Designing an antibody Fv against surfactant protein B from Strongyloidea

The target is surfactant protein B, possibly a single domain of it: MIDCCVVEVILNDVRGDFHYNFSHVTPNQLLAKLYYECDQNLAGPANEECHHIAKDNLMLIYTDLQAGKGAYFICQQLNLC

The starting binder is an antibody Fv: VH: DVQLQESGPSLVKPSQTLSLTCSVTGDSLTNKYWSWIRKFPGNRLEYMGFVSYSGDTYYNPSLKSRISITRDTSKNQYYLDLNSVTTEDTATYYCANKNGEYWGQGTLVTVSA VL: DIVLTQSPATLSVTPGNSVSLSCRASQSIEQLLHWYQQKSHESPRLLIKYGFVLQSGIPSRFSGSGSGTDFTLSINSVETEDFGMYFCQQSRSNFPTFGGGTKLEIK

This is the structural model for those sequences.
Amino acid sequence: MIDCCVVEVILNDVRGDFHYNFSHVTPNQLLAKLYYECDQNLAGPANEECHHIAKDNLMLIYTDLQAGKGAYFICQQLNLC
Amino acid sequence: DVQLQESGPSLVKPSQTLSLTCSVTGDSLTNKYWSWIRKFPGNRLEYMGFVSYSGDTYYNPSLKSRISITRDTSKNQYYLDLNSVTTEDTATYYCANKNGEYWGQGTLVTVSA
Amino acid sequence: DIVLTQSPATLSVTPGNSVSLSCRASQSIEQLLHWYQQKSHESPRLLIKYGFVLQSGIPSRFSGSGSGTDFTLSINSVETEDFGMYFCQQSRSNFPTFGGGTKLEIK
């Protein structure tokens, strides 16, 4: 079961990898990076859940990141905190 | 620079336990997931299992009754034990990180009477 | 179980020509498909992750496309060092699995 702490780590890794600038990031590039972070941090059923969360909420995460929202805010929007 | 190296016997008799060591340099075992993968004659690859940064293990269901993956973080090594081997376990065995970025050179293990 | 079917089993090509290798999944794996190359006497080498992301150090003549169930690895202008085995691998399910491979050989 994925919780806020894990998703916050993943989102912060994503933000850092794009240097906190999402103006030139496409949704597909974001999804690939989210999947990469899932695979780096998780395995088994938790990783499958991570992939589902990333895919199902991609546009919410994308628009929040483009608006400069932080990882904790996004985790709250996802109802994980 | 992450490097992995397999070591262990190249010949194992049927019904014995195949035991291999992967030595990791350039990264800590606690920073990644680490895996064992094998290639059979005929070029078929099989993902055998992996161990998490915290020591949890994940095994291929087809091997679950026979496989054990363990680690020693003080030596930065992780291990494969495959019990009750048959000639069908003859393969080249690789260690790698789970995401496939770093691989050992591989070691051929032949199971023969 | 997610089965990956690679086709063709063997592909013969003259260096300089372009090729496409197919990987088909038995059910949707979204973009969770990865490509490896394995030359004789070498370890597998990661080429592409997540359908299209070219890995560091991999020549730009390699590219990946597809999503869902149908995936393609393309090699533009094959070079002699490209001959060998190519495998796809999925990470959608609880445990990774590989396709059966495609052998790329000189025509």

The site comprises helical target residues from N28 to N41, a loop formed by L42, A43 and G44, and further helical residues from P45 to K55. Numbering runs sequentially along each chain shown and follows no antibody scheme.

Structures and outcomes alike are computed rather than measured, with each effect drawn from a comparison of predicted interfaces. Each candidate is made from and judged against the best design so far, called the reference.

1. Problem: What does light-chain E30→D do to the starting design? Solution: It ranks far better and becomes the reference. In CDR-L1, the glutamate hydrogen-bonds to target Y35 and rests against target K55. Aspartate gives up that hydrogen bond but forms a salt bridge with K55. Both residues are acidic, so the shorter side chain may simply fit better beside the lysine.

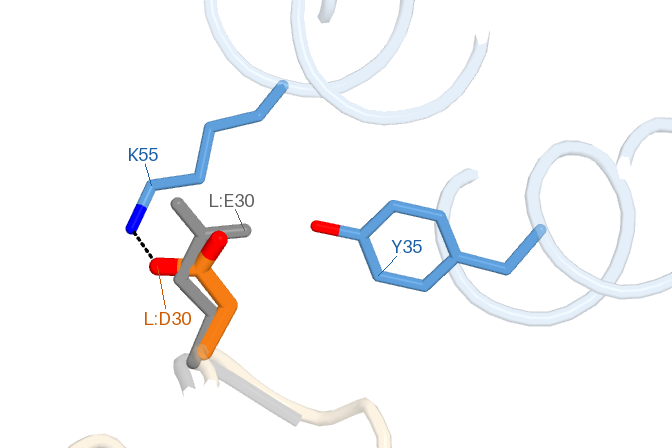
Light-chain E30→D is shown with the old side chain in gray, the new one in orange, and target Y35 and K55 in blue. These views use one predicted model apiece and draw its polar contacts as dashes; the description keeps to bonds found in a majority of the models.

2. Problem: How does heavy-chain N99→H fare with light-chain D30→E/Q31→T? Solution: The candidate ranks far worse, and the reference stays. Beforehand, heavy-chain N99 touches target D39 and hydrogen-bonds to target Q40, light-chain D30 pairs with target K55, and light-chain Q31 grazes target Y35. The candidate cannot be placed reliably on the target, so its contacts are unknown. Undoing the earlier gain at position 30 plausibly contributes.

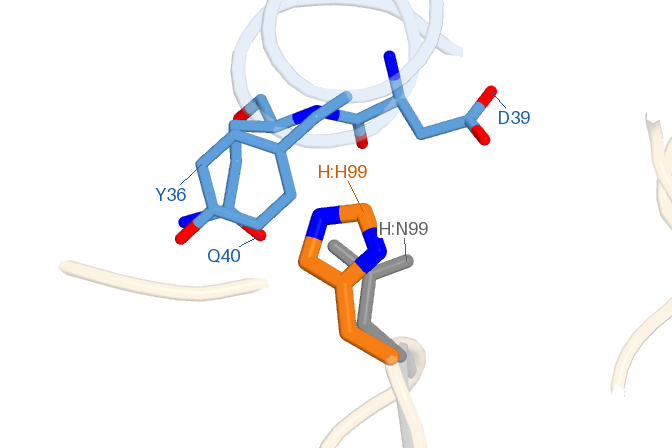
Heavy-chain N99→H is overlaid on the reference pose, near target Y36, D39 and Q40.

3. Problem: What follows from heavy-chain K98→T with light-chain L32→F/Y50→W? Solution: The set is predicted to impair binding greatly and is dropped. In the reference, heavy-chain K98 bonds to the backbone of target D39, and light-chain L32 lies against target Y35 and H51. Light-chain Y50 covers target A32, Y35 and Y36 while hydrogen-bonding to D39. Larger rings might crowd this helical surface, but no dependable pose is available to check that.

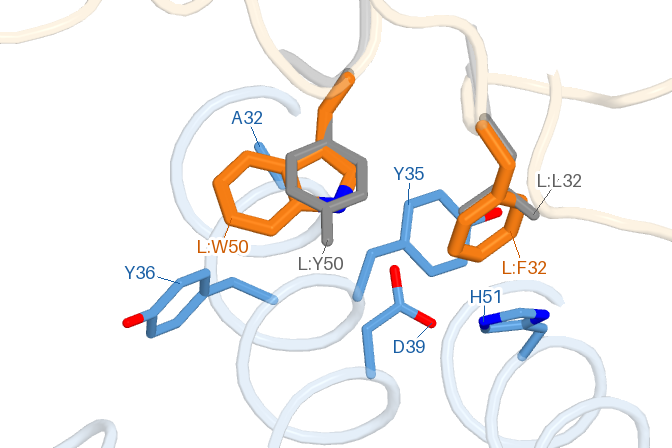
Light-chain L32→F/Y50→W is overlaid on the reference pose, with target A32, Y35, Y36, D39 and H51.

4. Problem: Where does heavy-chain Y53→K with light-chain Q31→I rank? Solution: It ranks better, and both mutations enter the reference. In CDR-H2, a tyrosine that only brushes target N41 gives way to a lysine that hydrogen-bonds to the backbone of target Q40. In CDR-L1, glutamine hardly reaches target Y35, whereas isoleucine settles against target L31, A32 and Y35, a largely nonpolar patch that should suit it. Neighboring light-chain D30 also gains packing and a hydrogen bond with Y35. Either mutation could supply the benefit.

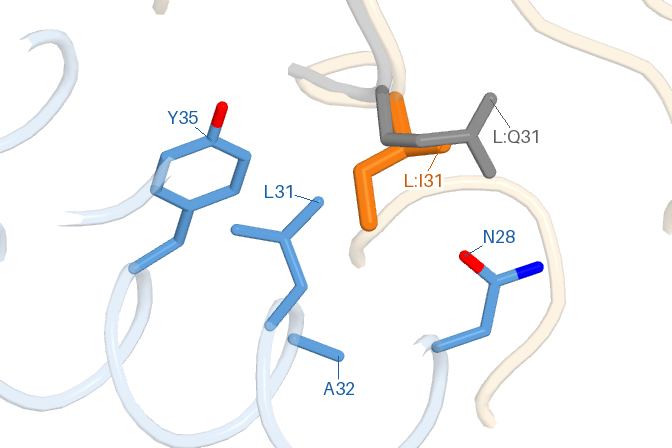
Light-chain Q31→I is shown beside target N28, L31, A32 and Y35.

5. Problem: What is the effect of heavy-chain K98→M with light-chain D30→Y/L32→T? Solution: Binding is predicted to diminish sharply, so the reference is unchanged. The original residues provide a hydrogen bond to the backbone of target D39, the salt bridge to target K55, and contacts with target Y35 and H51. Methionine cannot donate that bond and tyrosine lacks the charge, but without a trustworthy pose the cause remains open.

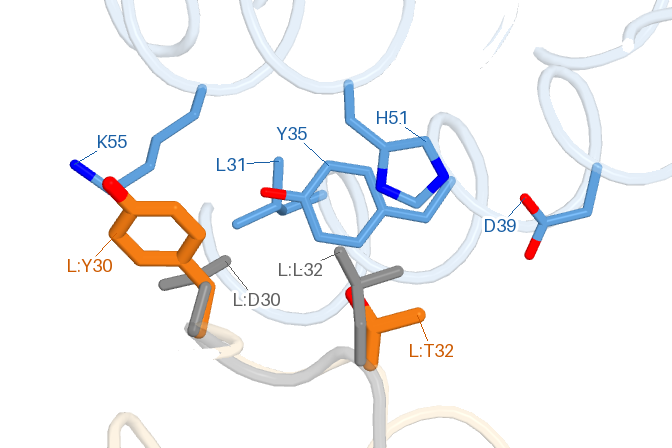
Light-chain D30→Y/L32→T is shown with target L31, Y35, D39, H51 and K55.

6. Problem: How does light-chain I31→H/F52→W/V53→I compare with the reference? Solution: It ranks far worse and is set aside. Histidine loses the packing on target L31 and A32 and only skims Y35. In CDR-L2, tryptophan keeps target N28 and Q29 but loses A32, which the new isoleucine at 53 now contacts. Light-chain D30 also lets go of target Y35. A poorer fit along this helix may outweigh the hydrogen bonds that the heavy chain gains to target N41 and Y36.

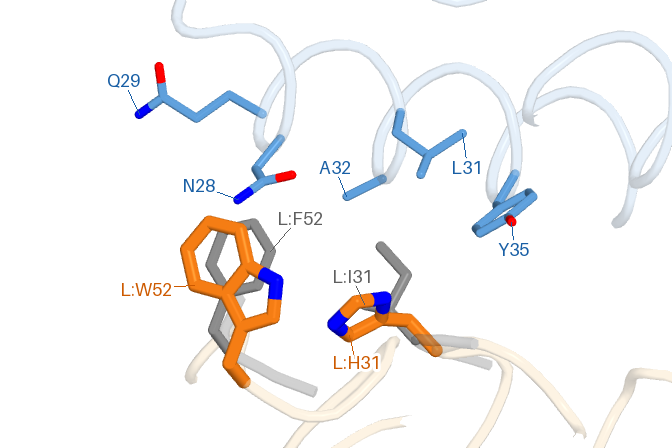
Light-chain I31→H/F52→W appears with target N28, Q29, L31, A32 and Y35.

7. Problem: What happens with heavy-chain K53→R and light-chain L32→I? Solution: The candidate ranks about the same, and neither mutation is kept. Arginine bonds to target N41 in place of the Q40 backbone, while isoleucine meets target Y35 and H51 just as leucine does. New hydrogen bonds appear elsewhere, to target Y36, D39 and H51, and light-chain N94 stops packing against target E48. Extra hydrogen bonds evidently need not bring a net gain.

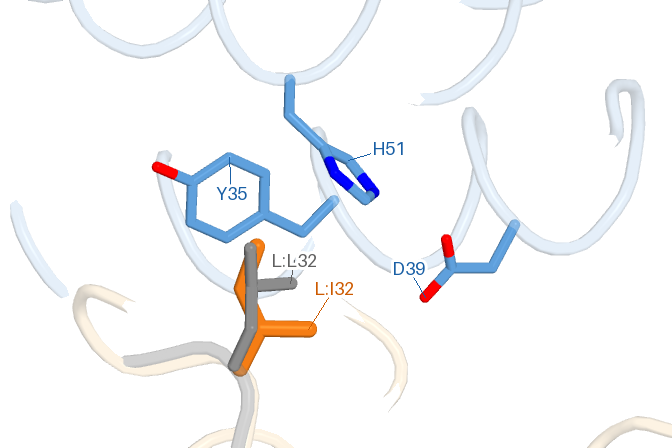
Light-chain L32→I is shown near target Y35, D39 and H51.

8. Problem: What does light-chain F52→S/N94→D do? Solution: It is predicted to impair binding severely and is discarded. Serine makes no lasting contact where phenylalanine covers target N28, Q29 and A32. In CDR-L3, aspartate retains the contacts with target G44 and E48, loses P45, and brings a negative charge close to that of E48. Lost packing and repulsion are both possible costs, and this pair does not separate them.

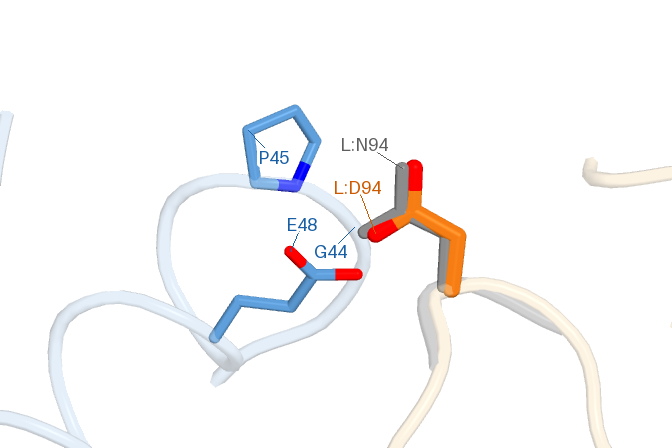
Light-chain N94→D is shown beside target G44, P45 and E48.

9. Problem: How does heavy-chain Y33→F/K98→R fare with light-chain F95→N? Solution: The trio is predicted to improve binding and is carried forward. In CDR-H1, phenylalanine stays against target N41, L42 and A43, without tyrosine's hydrogen bond to the N41 backbone. In CDR-H3, arginine bonds to the backbone of target L42 instead of D39, perhaps helped by its longer reach. Light-chain position 95 has no stable target contact before or after. The contacts do not reveal which mutation is responsible.

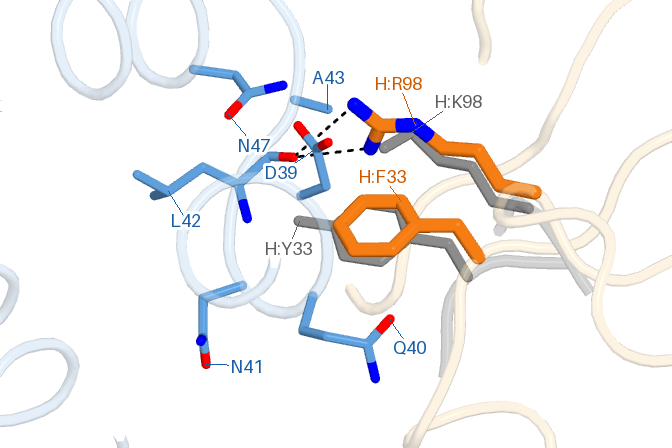
Heavy-chain Y33→F/K98→R appears with target D39, Q40, N41, L42, A43 and N47.

10. Problem: Where does heavy-chain F33→I/Y58→F with light-chain D30→V rank? Solution: It is roughly level with the reference, which stays. Isoleucine only grazes the target loop, while phenylalanine at 58 preserves the packing on target A43 and G44. Valine still touches target Y35 and K55 but forms neither the hydrogen bond nor the salt bridge. Compact size may therefore matter more than charge at light-chain position 30, although a new bond from heavy-chain K53 to target N41 could mask a loss.

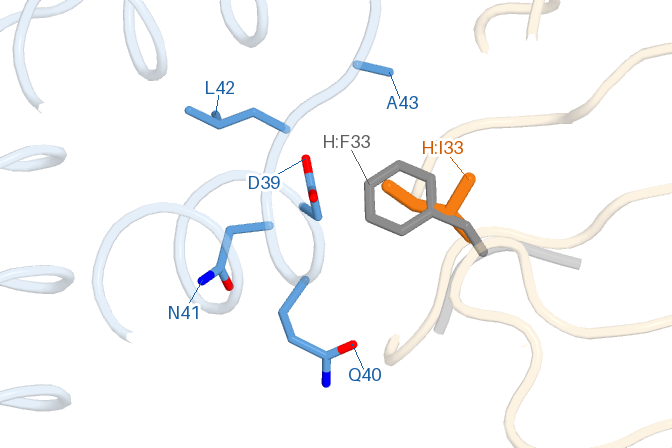
Heavy-chain F33→I is shown with target D39, Q40, N41, L42 and A43.

11. Problem: What comes of light-chain I31→P/F52→Y/S91→F? Solution: This candidate ranks far worse and is not kept. Proline retains target L31 and Y35 but loses A32, and tyrosine at 52 is left with a faint touch on target N28. Position 91 scarcely reaches target D39 and H51 with either side chain. Reduced packing around target A32 is a plausible cause, and proline may also distort CDR-L1.

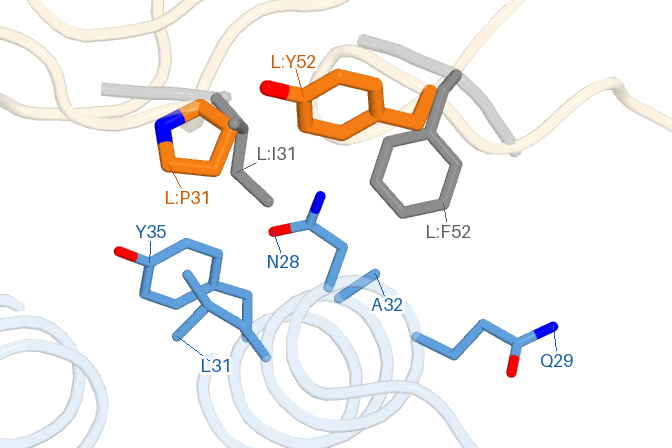
Light-chain I31→P/F52→Y is shown near target N28, Q29, L31, A32 and Y35.

12. Problem: What is the effect of heavy-chain E101→S with light-chain L32→Y? Solution: The pair is predicted to diminish binding greatly, leaving the reference in place. Serine loses glutamate's marginal contact with target Y36. Tyrosine keeps the packing on target Y35 and H51 and adds a hydrogen bond to H51. However, heavy-chain N99 loses its bond to target Q40, and light-chain N94 comes off target G44, suggesting that one or both mutations disturb the wider fit.

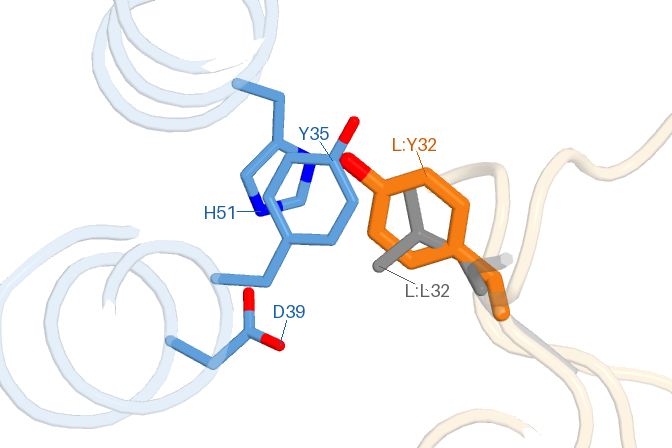
Light-chain L32→Y appears beside target Y35, D39 and H51.

13. Problem: How does light-chain R92→K/N94→D compare? Solution: The ranking is essentially unchanged, so the reference stands. Arginine only skims target Y35, E48, H51 and H52, and lysine makes no persistent contact. Aspartate trades packing on target G44 for a hydrogen bond to its backbone, again near the like-charged E48. Its tolerance here hints that light-chain F52→S is the costlier mutation in candidate 8, though the backgrounds differ.

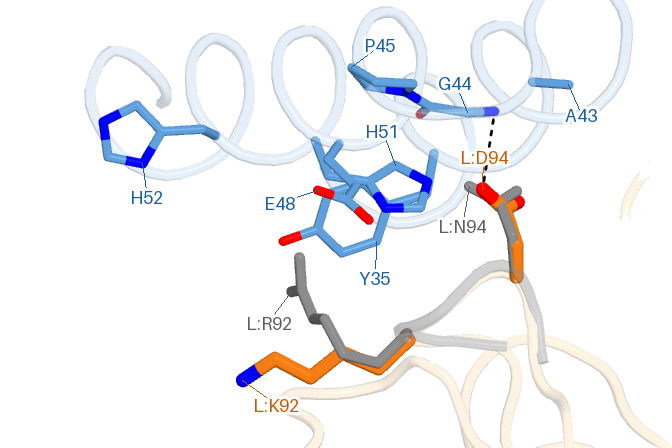
Light-chain R92→K/N94→D is shown with target residues including Y35, G44, E48, H51 and H52.

14. Problem: What does light-chain Y50→L do alone? Solution: It ranks worse, and tyrosine is retained. Leucine still lies against target A32, Y35 and Y36 but cannot hydrogen-bond to target D39. Elsewhere, light-chain D30 stops packing against target K55, and heavy-chain E101 gains a bond to target Y36. The cost may reflect how leucine's branched shape sits on the helix, so it cannot simply be assigned to the missing hydroxyl.

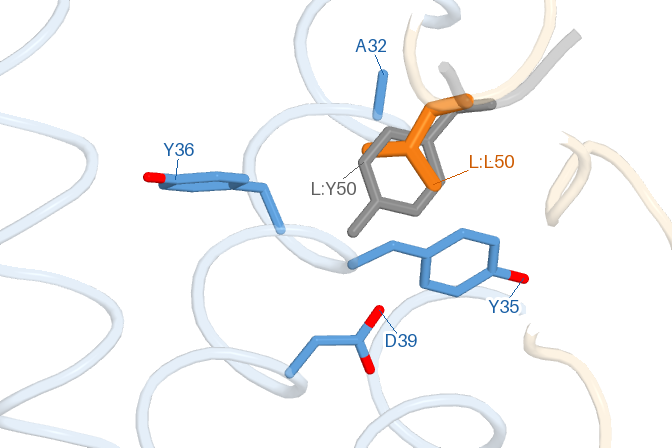
Light-chain Y50→L is shown beside target A32, Y35, Y36 and D39.

15. Problem: What happens when heavy-chain F33→L accompanies light-chain Y50→T? Solution: Predicted binding is about the same, and the reference remains. Leucine keeps only target N41, and threonine keeps only target A32, losing the bond to D39. Heavy-chain N99 gains packing on target Y36 and D39, which may compensate, while heavy-chain K53 switches from target Q40 to N41. The contacts do not fully explain why this candidate holds level when candidate 14 does not.

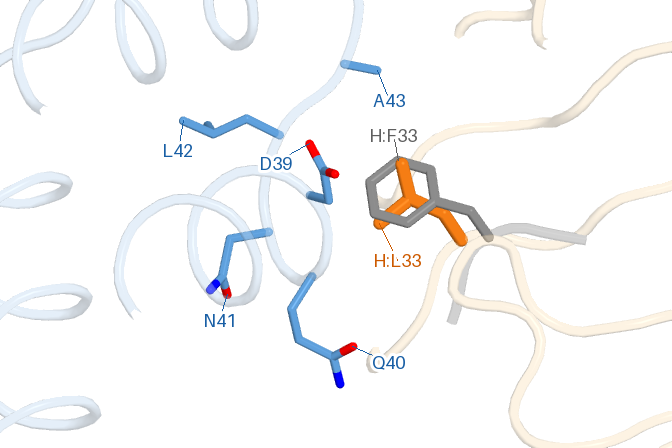
Heavy-chain F33→L appears near target D39, Q40, N41, L42 and A43.

16. Problem: How does heavy-chain Y58→W fare with light-chain F52→L? Solution: It ranks far worse and is dropped. Tryptophan fails to hold tyrosine's contacts with target A43 and G44. Leucine loses target A32 and merely brushes N28 and Q29. Packing thus weakens at two separate patches, which probably outweighs a new bond from heavy-chain K53 to target N41.

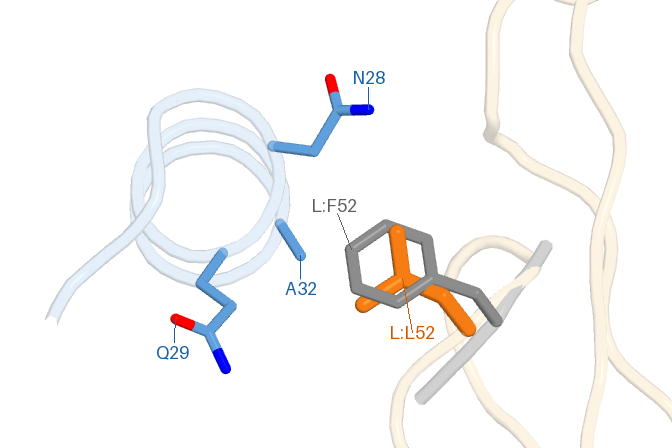
Light-chain F52→L is shown with target N28, Q29 and A32.

The best design overall is candidate 9, which ranks far better than the start and has a confidently predicted interface. It carries heavy-chain Y33→F/Y53→K/K98→R and light-chain E30→D/Q31→I/F95→N.

Its sequence is: VH: DVQLQESGPSLVKPSQTLSLTCSVTGDSLTNKFWSWIRKFPGNRLEYMGFVSKSGDTYYNPSLKSRISITRDTSKNQYYLDLNSVTTEDTATYYCANRNGEYWGQGTLVTVSA VL: DIVLTQSPATLSVTPGNSVSLSCRASQSIDILLHWYQQKSHESPRLLIKYGFVLQSGIPSRFSGSGSGTDFTLSINSVETEDFGMYFCQQSRSNNPTFGGGTKLEIK

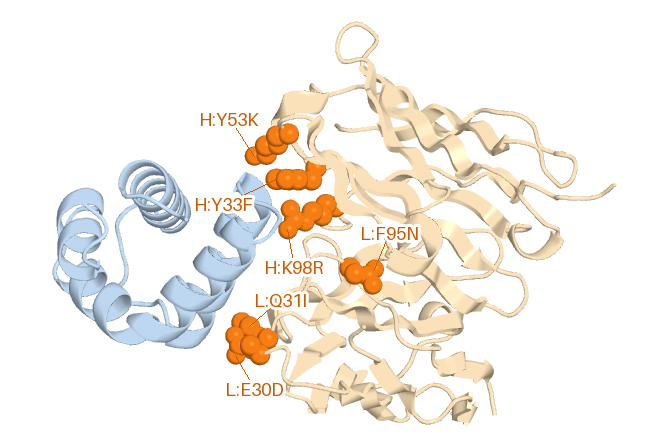
The whole final complex is shown with the target in pale blue, the binder in pale orange, and side chains that differ from the start as orange spheres.

Along the target helices, the predictions favor close packing by the light chain. Position 30 suits a compact residue beside target K55, with aspartate the best supported. Isoleucine at 31 and phenylalanine at 52 cover the patch around target A32. Every candidate that replaces light-chain F52 ranks far worse, although none changes it alone. Leucine or isoleucine suits light-chain position 32, against target Y35 and H51. Tyrosine is preferred to leucine at light-chain position 50, yet its bond to target D39 is dispensable in one combination.

Around the target loop, the predictions favor heavy-chain K53 and R98, long hydrogen-bond donors that reach the backbone of target Q40 and L42, with heavy-chain N99 also bonding to Q40. Heavy-chain F33, F50 and Y58 pack around target A43. In the combinations tried, position 33 accepts aliphatic residues and position 58 accepts phenylalanine.

The predictions argue against glutamate at light-chain position 30. More tentatively, because these mutations come in groups, they disfavor aromatic residues at light-chain position 32 and tryptophan at light-chain positions 50 and 52 or heavy-chain position 58.